The binder covered a largely helical face of a STAS-like domain-containing protein from Limosilactobacillus. One helix presented a row of hydrophobic side chains interspersed with lysines, and beside it lay a short strand and a second hydrophobic patch. The binder was a nanobody of 114 residues, numbered sequentially along its chain rather than by an antibody scheme.

Target sequence: MKKIIVKDLIKSDSATSPEKAEPLYNALVESVNNEEKVSVDFSNLVTITTAFFNSSIGKLYSTYSADTLNKFIKLDGKTLTTLQFDKLKLVMQNAKSKLSENDIQEEID

Starting nanobody: QVQLVESGGGLVQAGGSLRLSCAASGSIGSIIMRGWYRQAPGKQRELVAAILNLGATHYADSVKGRFTLSRDNAKNTVYLQMNSLKPEDTAVYYCNVDSDGDYWGQGTQVTVSS

Backbone model:
């Protein structure tokens, strides 16, 4: 199983912006499209923001089903602080809500 | 629509063990998170252990190495194995499922005596 160390991938201990999230997002899309299993390690990050999580993880739910993502992506939650884990939860909740809103609009149109 | 029933709480001496169970009844939609929170008197509710979508399993620092989250999908049940219990683990423990809604159990009391 391929392992992505986020600190090494973004070359920073501050995972704070959509721009810094792009390398992670692109690596995950590549793994899913190639049907390759990958784990994500969040060790040694000083800061992880909801903007980072949304642009790297949350964004995936707009393109892929949860079932597909669960086959190929594993997030290592033990490498997150409780605060960072709570931020990730909020991002996943928000991604689910946005998908539901889009489905309703498409059915109306 | 979903009801969560916790069991397994009680009184135990420090160093002892308990196993909490949370059985879900009713129809559960797509699950974002399953886990356990706890609340001690005069404190805010805090995360103890949970698993998110994409396999992200997390434990609070205060319980790492002592508590283990597990699940039995056939019984639609999650478990919290609590070992090496300390008086500071005394709290009401709440099962939580976040899916098509945010569902909570009524809580089960855990009391650890010194």
């Amino acid at each position: 199983m391929k392992k992505i160390i986020v600190k090494d991938l973004i070359k920073s201990d501050s995972a704070t912006s959509p721009e810094k999230a792009e390398p992670l997002y692109n690596a995950l899309v590549e793994s899913v499209n190639n049907e390759e299993k990958v784990s994500v390690d969040f060790s040694n990050l000083v800061t992880i923001t909801t903007a980072f999580f949304n642009s790297s993880i949350g964004k995936l739910y707009s393109t892929y089903s949860a079932d597909t993502l669960n086959k190929f992506i594993k997030l290592d939650g033990k490498t997150l602080t409780t605060l960072q884990f709570d931020k990730l939860k909020l991002v996943m909740q928000n991604a689910k809500s946005k998908l539901s809103e889009n489905d309703i609009q498409e059915e109306i149109d | 629509q979903v009801q969560l029933v916790e069991s397994g709480g009680g009184l135990v001496q420090a160093g002892g063990s308990l196993r909490l169970s949370c059985a879900a009844s009713g129809s559960i939609g797509s699950i974002i998170m399953r886990g356990w929170y706890r609340q001690a008197p005069g404190k805010q509710r805090e995360l103890v252990a949970a698993i998110l979508n994409l396999g992200a399993t997390h434990y609070a620092d205060s319980v790492k190495g002592r508590f283990t989250l597990s699940r039995d999908n056939a019984k639609n049940t999650v478990y919290l194995q609590m070992n090496s219990l300390k008086p500071e683990d005394t709290a009401v423990y709440y099962c939580n499922v976040d899916s098509d809604g945010d569902y909570w159990g009524q809580g089960t009391q855990v009391t650890v005596s010194s």

All structures and binding effects here were computed, not measured, and the predictions may be mistaken. In the starting model, CDR2 made most of the contacts, reaching from the target's strand at Leu75 to its helix at Phe85 and Met92, while CDR1 and CDR3 met that helix around Lys89, Gln93 and Lys96. Every substitution was in the binder, and each mutant was compared with the parent, meaning the best design up to that point.

The p.Leu52Arg/p.Gly55Ala mutant was expected to bind far more weakly than the parent. Leu52 had rested against the target's Phe85, Leu88, Lys89 and Met92, while Gly55 grazed its Asn70 and Leu75. No reliable pose emerged. A charge on that greasy patch or a methyl group crowding the loop could have been responsible.

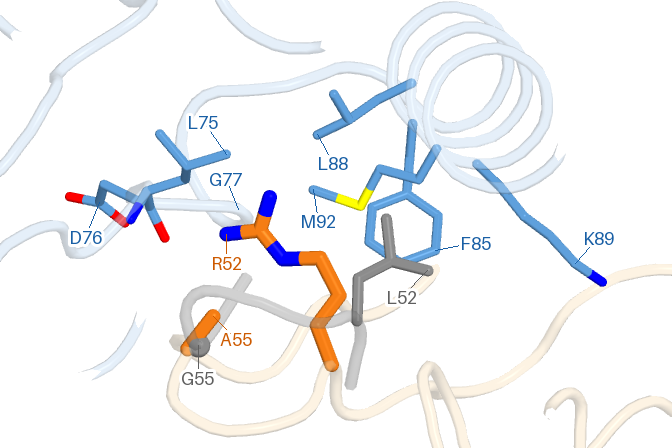
p.Leu52Arg/p.Gly55Ala laid onto the parent's pose near target Leu75, Phe85 and Met92, with old side chains gray, new ones orange and target residues blue. Only one of the repeated predictions is pictured each time, with dashes for its possible hydrogen bonds; the text counts only contacts that most of the models share.

The p.Leu52Phe/p.Ala56Arg pair made the binder much worse in predicted binding, and the model could not place it with confidence. Phenylalanine kept position 52 hydrophobic but added a rigid ring. Ala56 had lightly touched target Leu75, Gly77, Phe85 and Leu88, where arginine may also have lacked room.

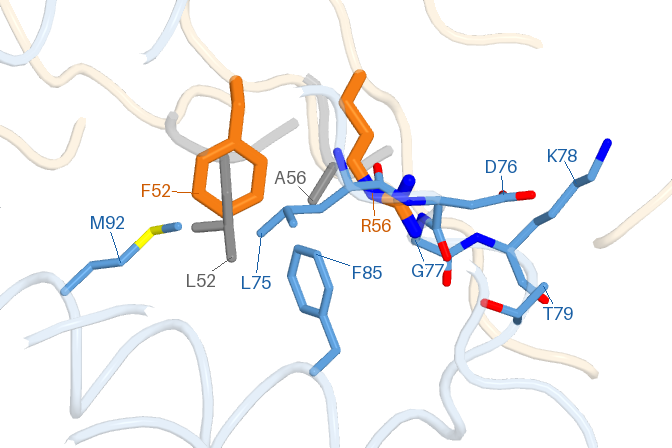
p.Leu52Phe/p.Ala56Arg overlaid on the parent's pose near target Leu75, Gly77 and Phe85.

With p.Leu52Glu alone, computed binding fell far below the parent's, and no dependable pose remained. This isolated position 52. The target's Lys89 offered a possible charge partner, but that presumably could not repay the cost of burying a carboxylate against Phe85, Leu88 and Met92.

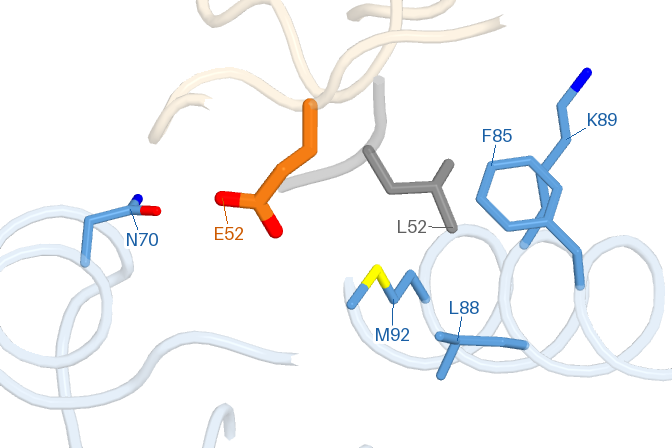
p.Leu52Glu overlaid on the parent's pose beside target Phe85, Leu88, Lys89 and Met92.

According to the structural model, p.Ile32Leu/p.Leu52Tyr sharply decreased binding. Ile32 had leaned on the target's Lys96, and the mutant's own contacts could not be established. Tyrosine brought both bulk and a hydroxyl to the hydrophobic patch, making it the likelier cause, although the two substitutions were not separated.

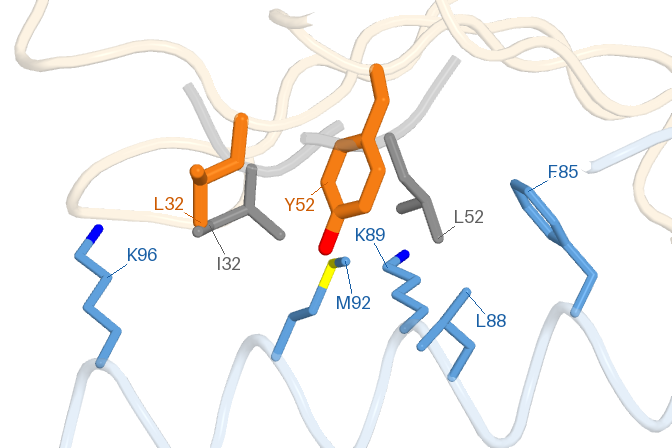
p.Ile32Leu/p.Leu52Tyr overlaid on the parent's pose near target Phe85, Met92 and Lys96.

The binder carrying p.Asn53Leu/p.Tyr59Asp outperformed the parent in predicted binding. Position 53 gave up a hydrogen bond to target Tyr61 but stayed against Met92, a natural partner for leucine. Asp59 brushed the target's Lys78, whereas Tyr59 had made no lasting contact. Elsewhere, binder Met33 reached Phe85 and binder Asp98 formed a salt bridge with Lys89. Neither substitution could be credited alone, and both passed into the new parent.

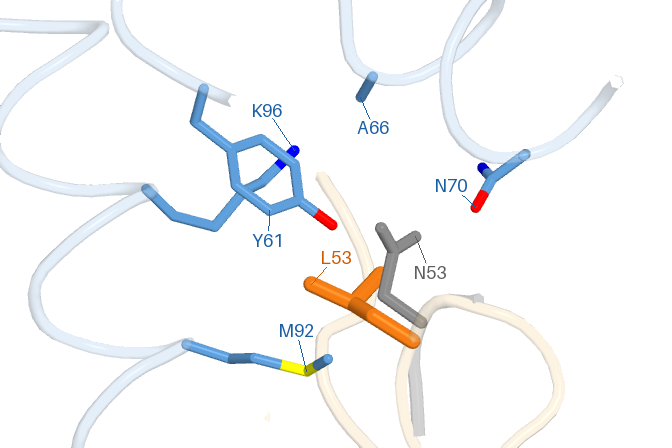
p.Asn53Leu beside target Tyr61 and Met92.

Against this parent, p.Ile32Leu/p.Leu54Ile likely lost heavily on binding, and it gave no trustworthy pose. Leu54 had nestled among target Leu69, Asn70, Leu75 and Met92, with its backbone hydrogen-bonded to that of Leu75. Isoleucine branches closer to the backbone and may have disturbed this fit, though Ile32's contacts with Gln93 and Lys96 were also at stake.

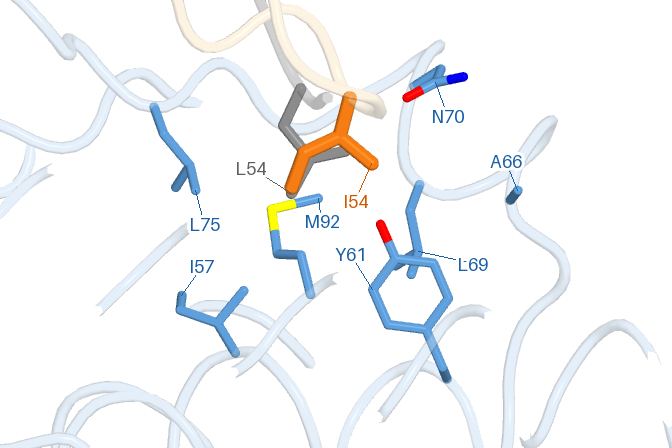
p.Leu54Ile among target Leu69, Asn70, Leu75 and Met92.

The p.Leu52Val/p.Ala56Pro/p.Thr57Trp mutant was predicted to bind much more weakly, and its placement was uncertain. Valine shortened the side chain facing target Phe85 and Met92. Proline constrained the loop just before Thr57, whose backbone had bonded to that of target Lys78, and tryptophan added bulk there. Any of these might have upset CDR2.

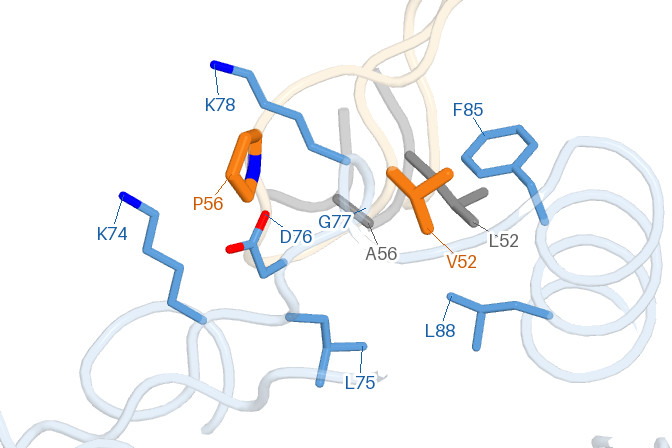
p.Leu52Val/p.Ala56Pro near target Leu75, Lys78 and Phe85, overlaid on the parent's pose.

On its own, p.Thr57Leu made the binder better in modelled binding. The backbone hydrogen bond to target Lys78 persisted, and leucine now also lay against that residue. Lysine has a long hydrocarbon stem beneath its charge, and covering it plausibly supplied the gain. This mutant became the parent.

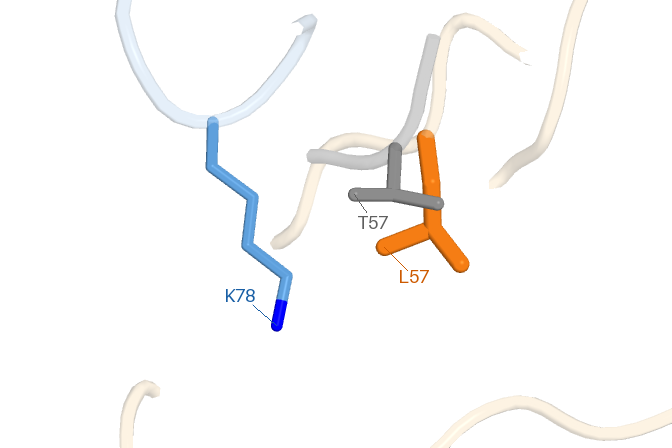
p.Thr57Leu beside target Lys78.

The computed binding of p.Ile31Leu/p.Ala50Ser/p.Leu53Pro fell short of the parent's. Leu31 gained contacts with target Tyr61, Ala66 and Lys96, while Ser50 and Pro53 kept those with Phe85 and Met92, respectively. Binder Met33 and Asp98 gained partners too, so the contacts did not explain the decline. A hydroxyl against Phe85 or a stiffened loop may have outweighed the additions.

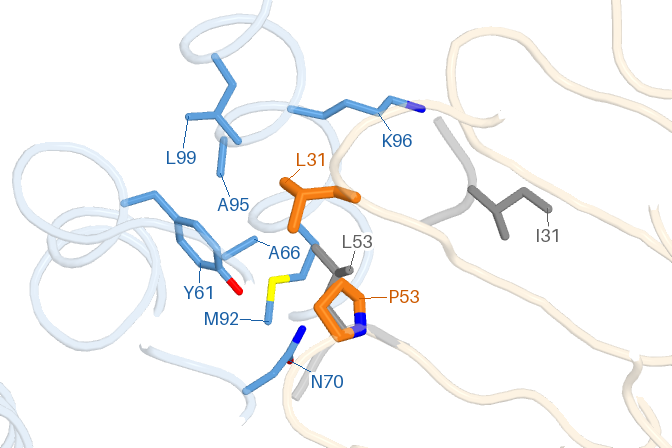
p.Ile31Leu/p.Leu53Pro near target Tyr61, Ala66, Met92 and Lys96.

In the structural model, p.Ser30Arg/p.Leu52Met/p.Gly101Arg increased binding. Met52 retained leucine's contacts with target Phe85, Leu88, Lys89 and Met92, as might be expected of a flexible, nonpolar chain of similar volume. Arg30 settled against target Lys96, where serine had made no stable contact, and position 101 still had no steady partner. The source of the gain was unresolved, and all three were carried forward.

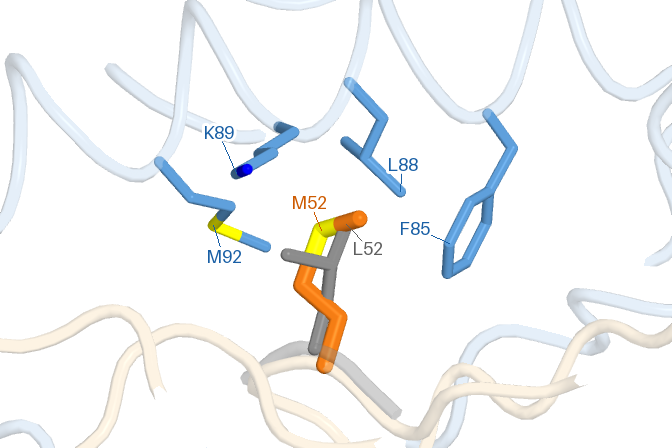
p.Leu52Met against target Phe85, Leu88, Lys89 and Met92.

The binder carrying p.Ile32Val roughly matched the parent in predicted binding. Valine touched the same target residues, Met92, Gln93 and Lys96, and binder Arg30 picked up a contact with target Ile104. Isoleucine's extra carbon apparently mattered little. The parent was kept.

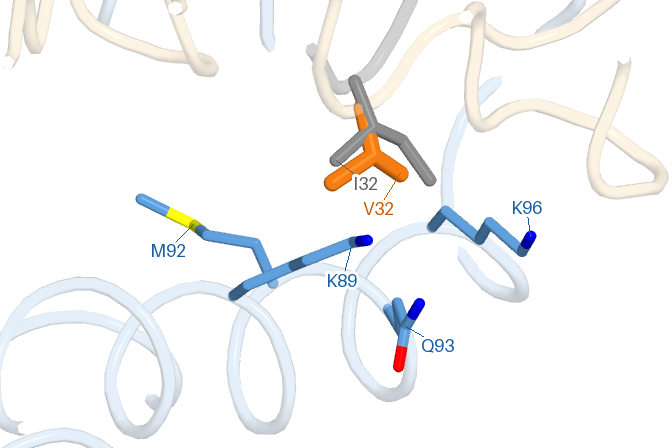
p.Ile32Val beside target Met92, Gln93 and Lys96.

Against the parent, p.Ala50Pro/p.Asp98Gly likely lost by a wide margin on binding, with no credible pose. Glycine removed the side chain that had formed a salt bridge with target Lys89 and a hydrogen bond with Gln93. Proline could separately have distorted the binder where Ala50 had met target Phe85.

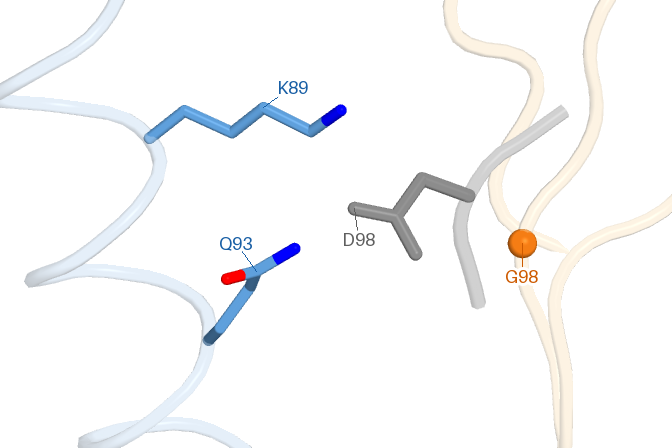
p.Asp98Gly overlaid on the parent's pose near target Lys89 and Gln93.

The p.Arg30Lys/p.Leu54Phe mutant was expected to bind more weakly than the parent. Lys30 left target Lys96 and only skimmed Ala66 and Asp103. Phe54 kept both backbone hydrogen bonds and reached target Ile57, Tyr61 and Ile73, but no longer pressed against Asn70, and binder Ala56 gained contact with Leu75. The ring thus touched more of the pocket, perhaps at the price of strain, though the change at position 30 may have contributed.

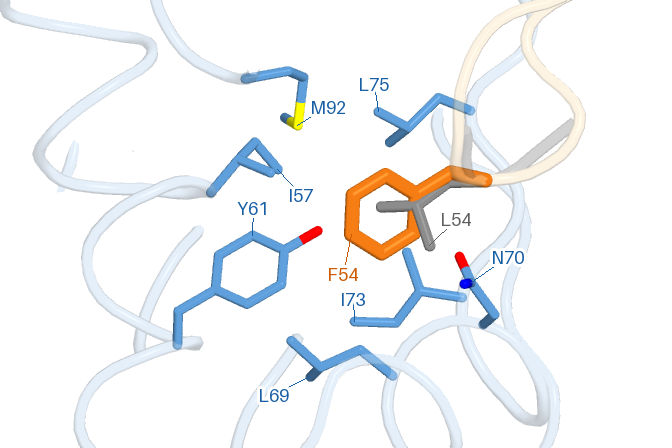
p.Leu54Phe among target Ile57, Tyr61, Leu69, Ile73 and Leu75.

The single substitution p.Leu54Gly made predicted binding far worse. Position 54 lost all its steady contacts, including the backbone hydrogen bonds to target Asn70 and Leu75. The pose shifted, taking binder Ile32 and Leu53 off Met92 and Ala50 off Phe85. The leucine side chain therefore seemed to anchor both its own backbone and the surrounding interface.

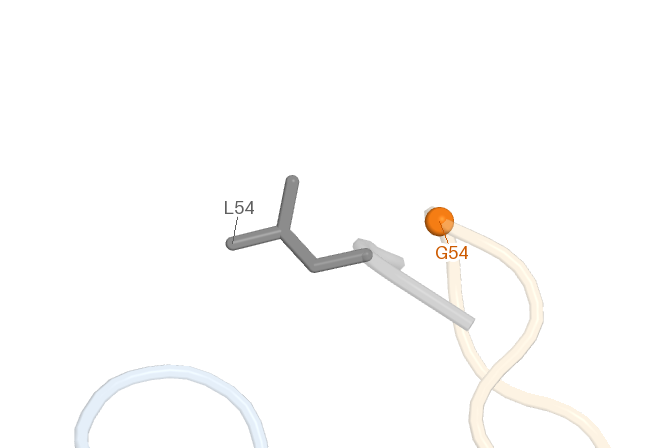
p.Leu54Gly, with the parent laid onto the new pose and no target residue close enough to draw.

The modelled binding of p.Ile32Lys/p.Met52Gln/p.Leu54Tyr trailed the parent's badly, and no pose could be trusted. All three replaced nonpolar side chains that had touched target Met92. Lys32 would also bring a like charge near target Lys96, Gln52 an amide against Phe85, and Tyr54 a large polar ring into the pocket by Leu75. Their separate costs were unknown.

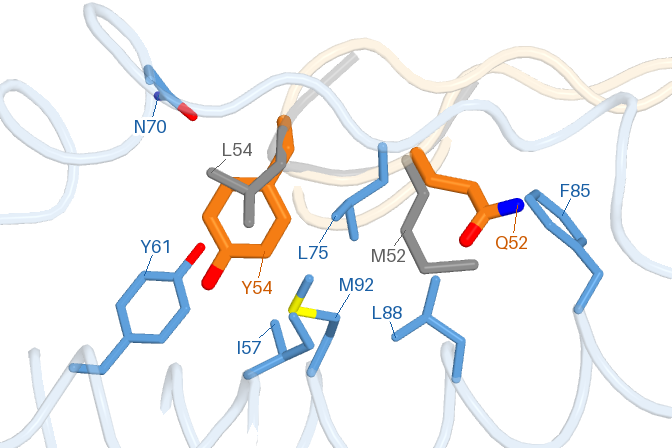
p.Met52Gln/p.Leu54Tyr overlaid on the parent's pose near target Tyr61, Leu75, Phe85 and Met92.

According to the model, p.Leu53Met/p.His58Asp/p.Ser99Leu greatly decreased binding and left the pose undetermined. His58 had hydrogen-bonded to target Thr82 and the backbone of Gly77 and Leu80, while resting on Thr81, Thr82 and Phe85. Aspartate lacks the ring and normally cannot donate a hydrogen bond, so it was the leading suspect. Leu53 had touched only Met92, and Ser99 had merely grazed Lys96, but their replacements could not be excluded.

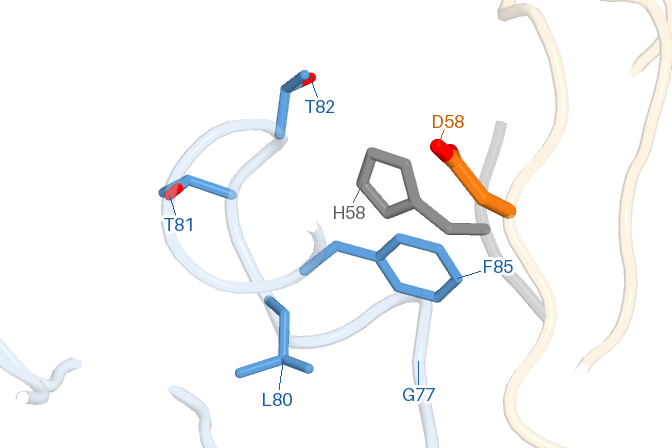
p.His58Asp beside target Gly77, Leu80, Thr81, Thr82 and Phe85.

The binder carrying p.Arg30Glu was about level with the parent in computed binding. Arginine's packing against target Lys96 gave way to a hydrogen bond from the binder's backbone to the same residue. That a charge reversal changed so little suggested a permissive position at the rim. Arg30 stayed in the parent.

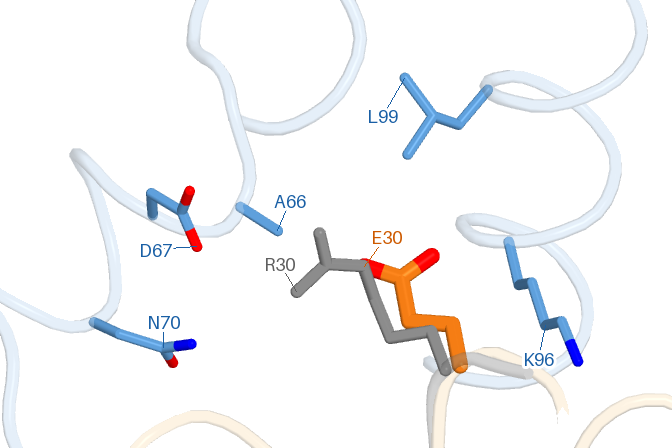
p.Arg30Glu near target Ala66, Asp67 and Lys96.

Against the parent, p.Ile32Leu/p.Ala50Ser likely lost on binding. Leu32 held target Met92 and Gln93 but let go of Lys96, and Ser50 only brushed Phe85. Binder Asp98 also stopped packing against Lys89. These small losses may have added up. Because a pose survived, Leu32 seemed less likely to have been the sole cause of the earlier large drops that included it.

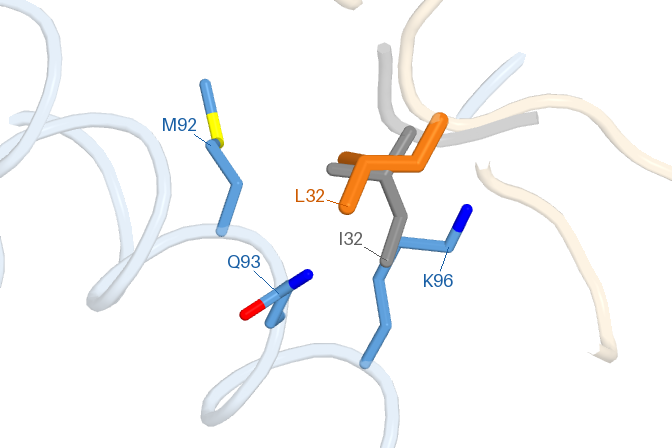
p.Ile32Leu beside target Met92, Gln93 and Lys96.

The p.Ile32Leu/p.Ala50Glu mutant was predicted to bind far more weakly than the parent. Leu32 again missed target Lys96. Glu50 touched Phe85 and formed a salt bridge with Lys89, and binder Asp98 gained one with Lys96. However, binder Met33 and Leu47 both came off Phe85, and Asp98 lost its packing on Lys89. Differing from the previous mutant only at position 50, this one implicated glutamate, whose charge pairing apparently could not offset the disrupted hydrophobic cover.

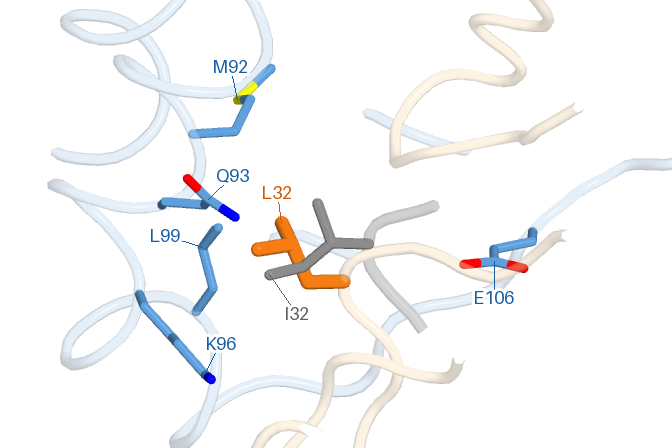
p.Ile32Leu near target Met92, Gln93, Lys96 and Leu99.

The best design overall carried p.Ser30Arg/p.Leu52Met/p.Asn53Leu/p.Thr57Leu/p.Tyr59Asp/p.Gly101Arg. It was predicted to bind far better than the starting nanobody, and its interface was modelled with confidence.

Final nanobody: QVQLVESGGGLVQAGGSLRLSCAASGSIGRIIMRGWYRQAPGKQRELVAAIMLLGALHDADSVKGRFTLSRDNAKNTVYLQMNSLKPEDTAVYYCNVDSDRDYWGQGTQVTVSS

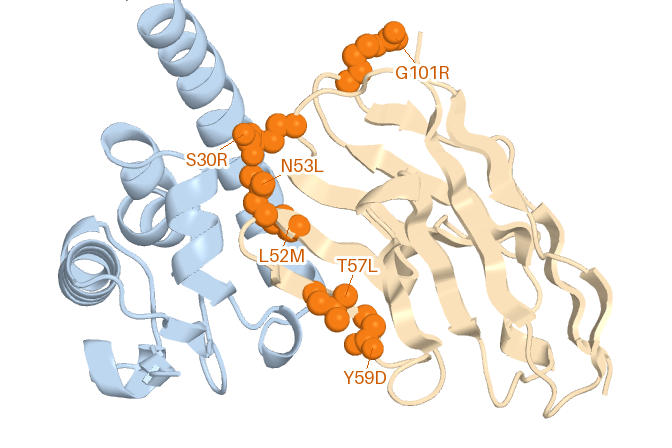
The whole final complex, with the target pale blue, the binder pale orange and side chains that differ from the start as orange spheres.

The predictions favored a binder that covered the target's hydrophobic residues with closely fitting aliphatic side chains. Leucine at binder position 54 filled the pocket formed by Leu69, Leu75 and Met92, and methionine or leucine at 52 spanned Phe85 to Met92. A small, nonpolar Ala50, together with Met33 and Leu47, completed the cover on Phe85. Leucine at 57 suited the stem of target Lys78, leucine at 53 fitted against Met92, and isoleucine or valine served at 32.

Around this core, the favored designs kept the backbone hydrogen bonds from binder positions 54 and 57, the His58 network around target Thr82, and Asp98 paired with target Lys89 and Gln93. Position 30 accepted either charge. The clearest things to avoid were glutamate at 50 or 52 and loss of the side chain at 54. Aromatic rings at 52 or 54, leucine at 32 and prolines in CDR2 also fared poorly, though only alongside other substitutions. Extra contacts and salt bridges did not by themselves improve predicted binding, which appeared to depend more on preserving the nonpolar fit around the target's Phe85 and Met92.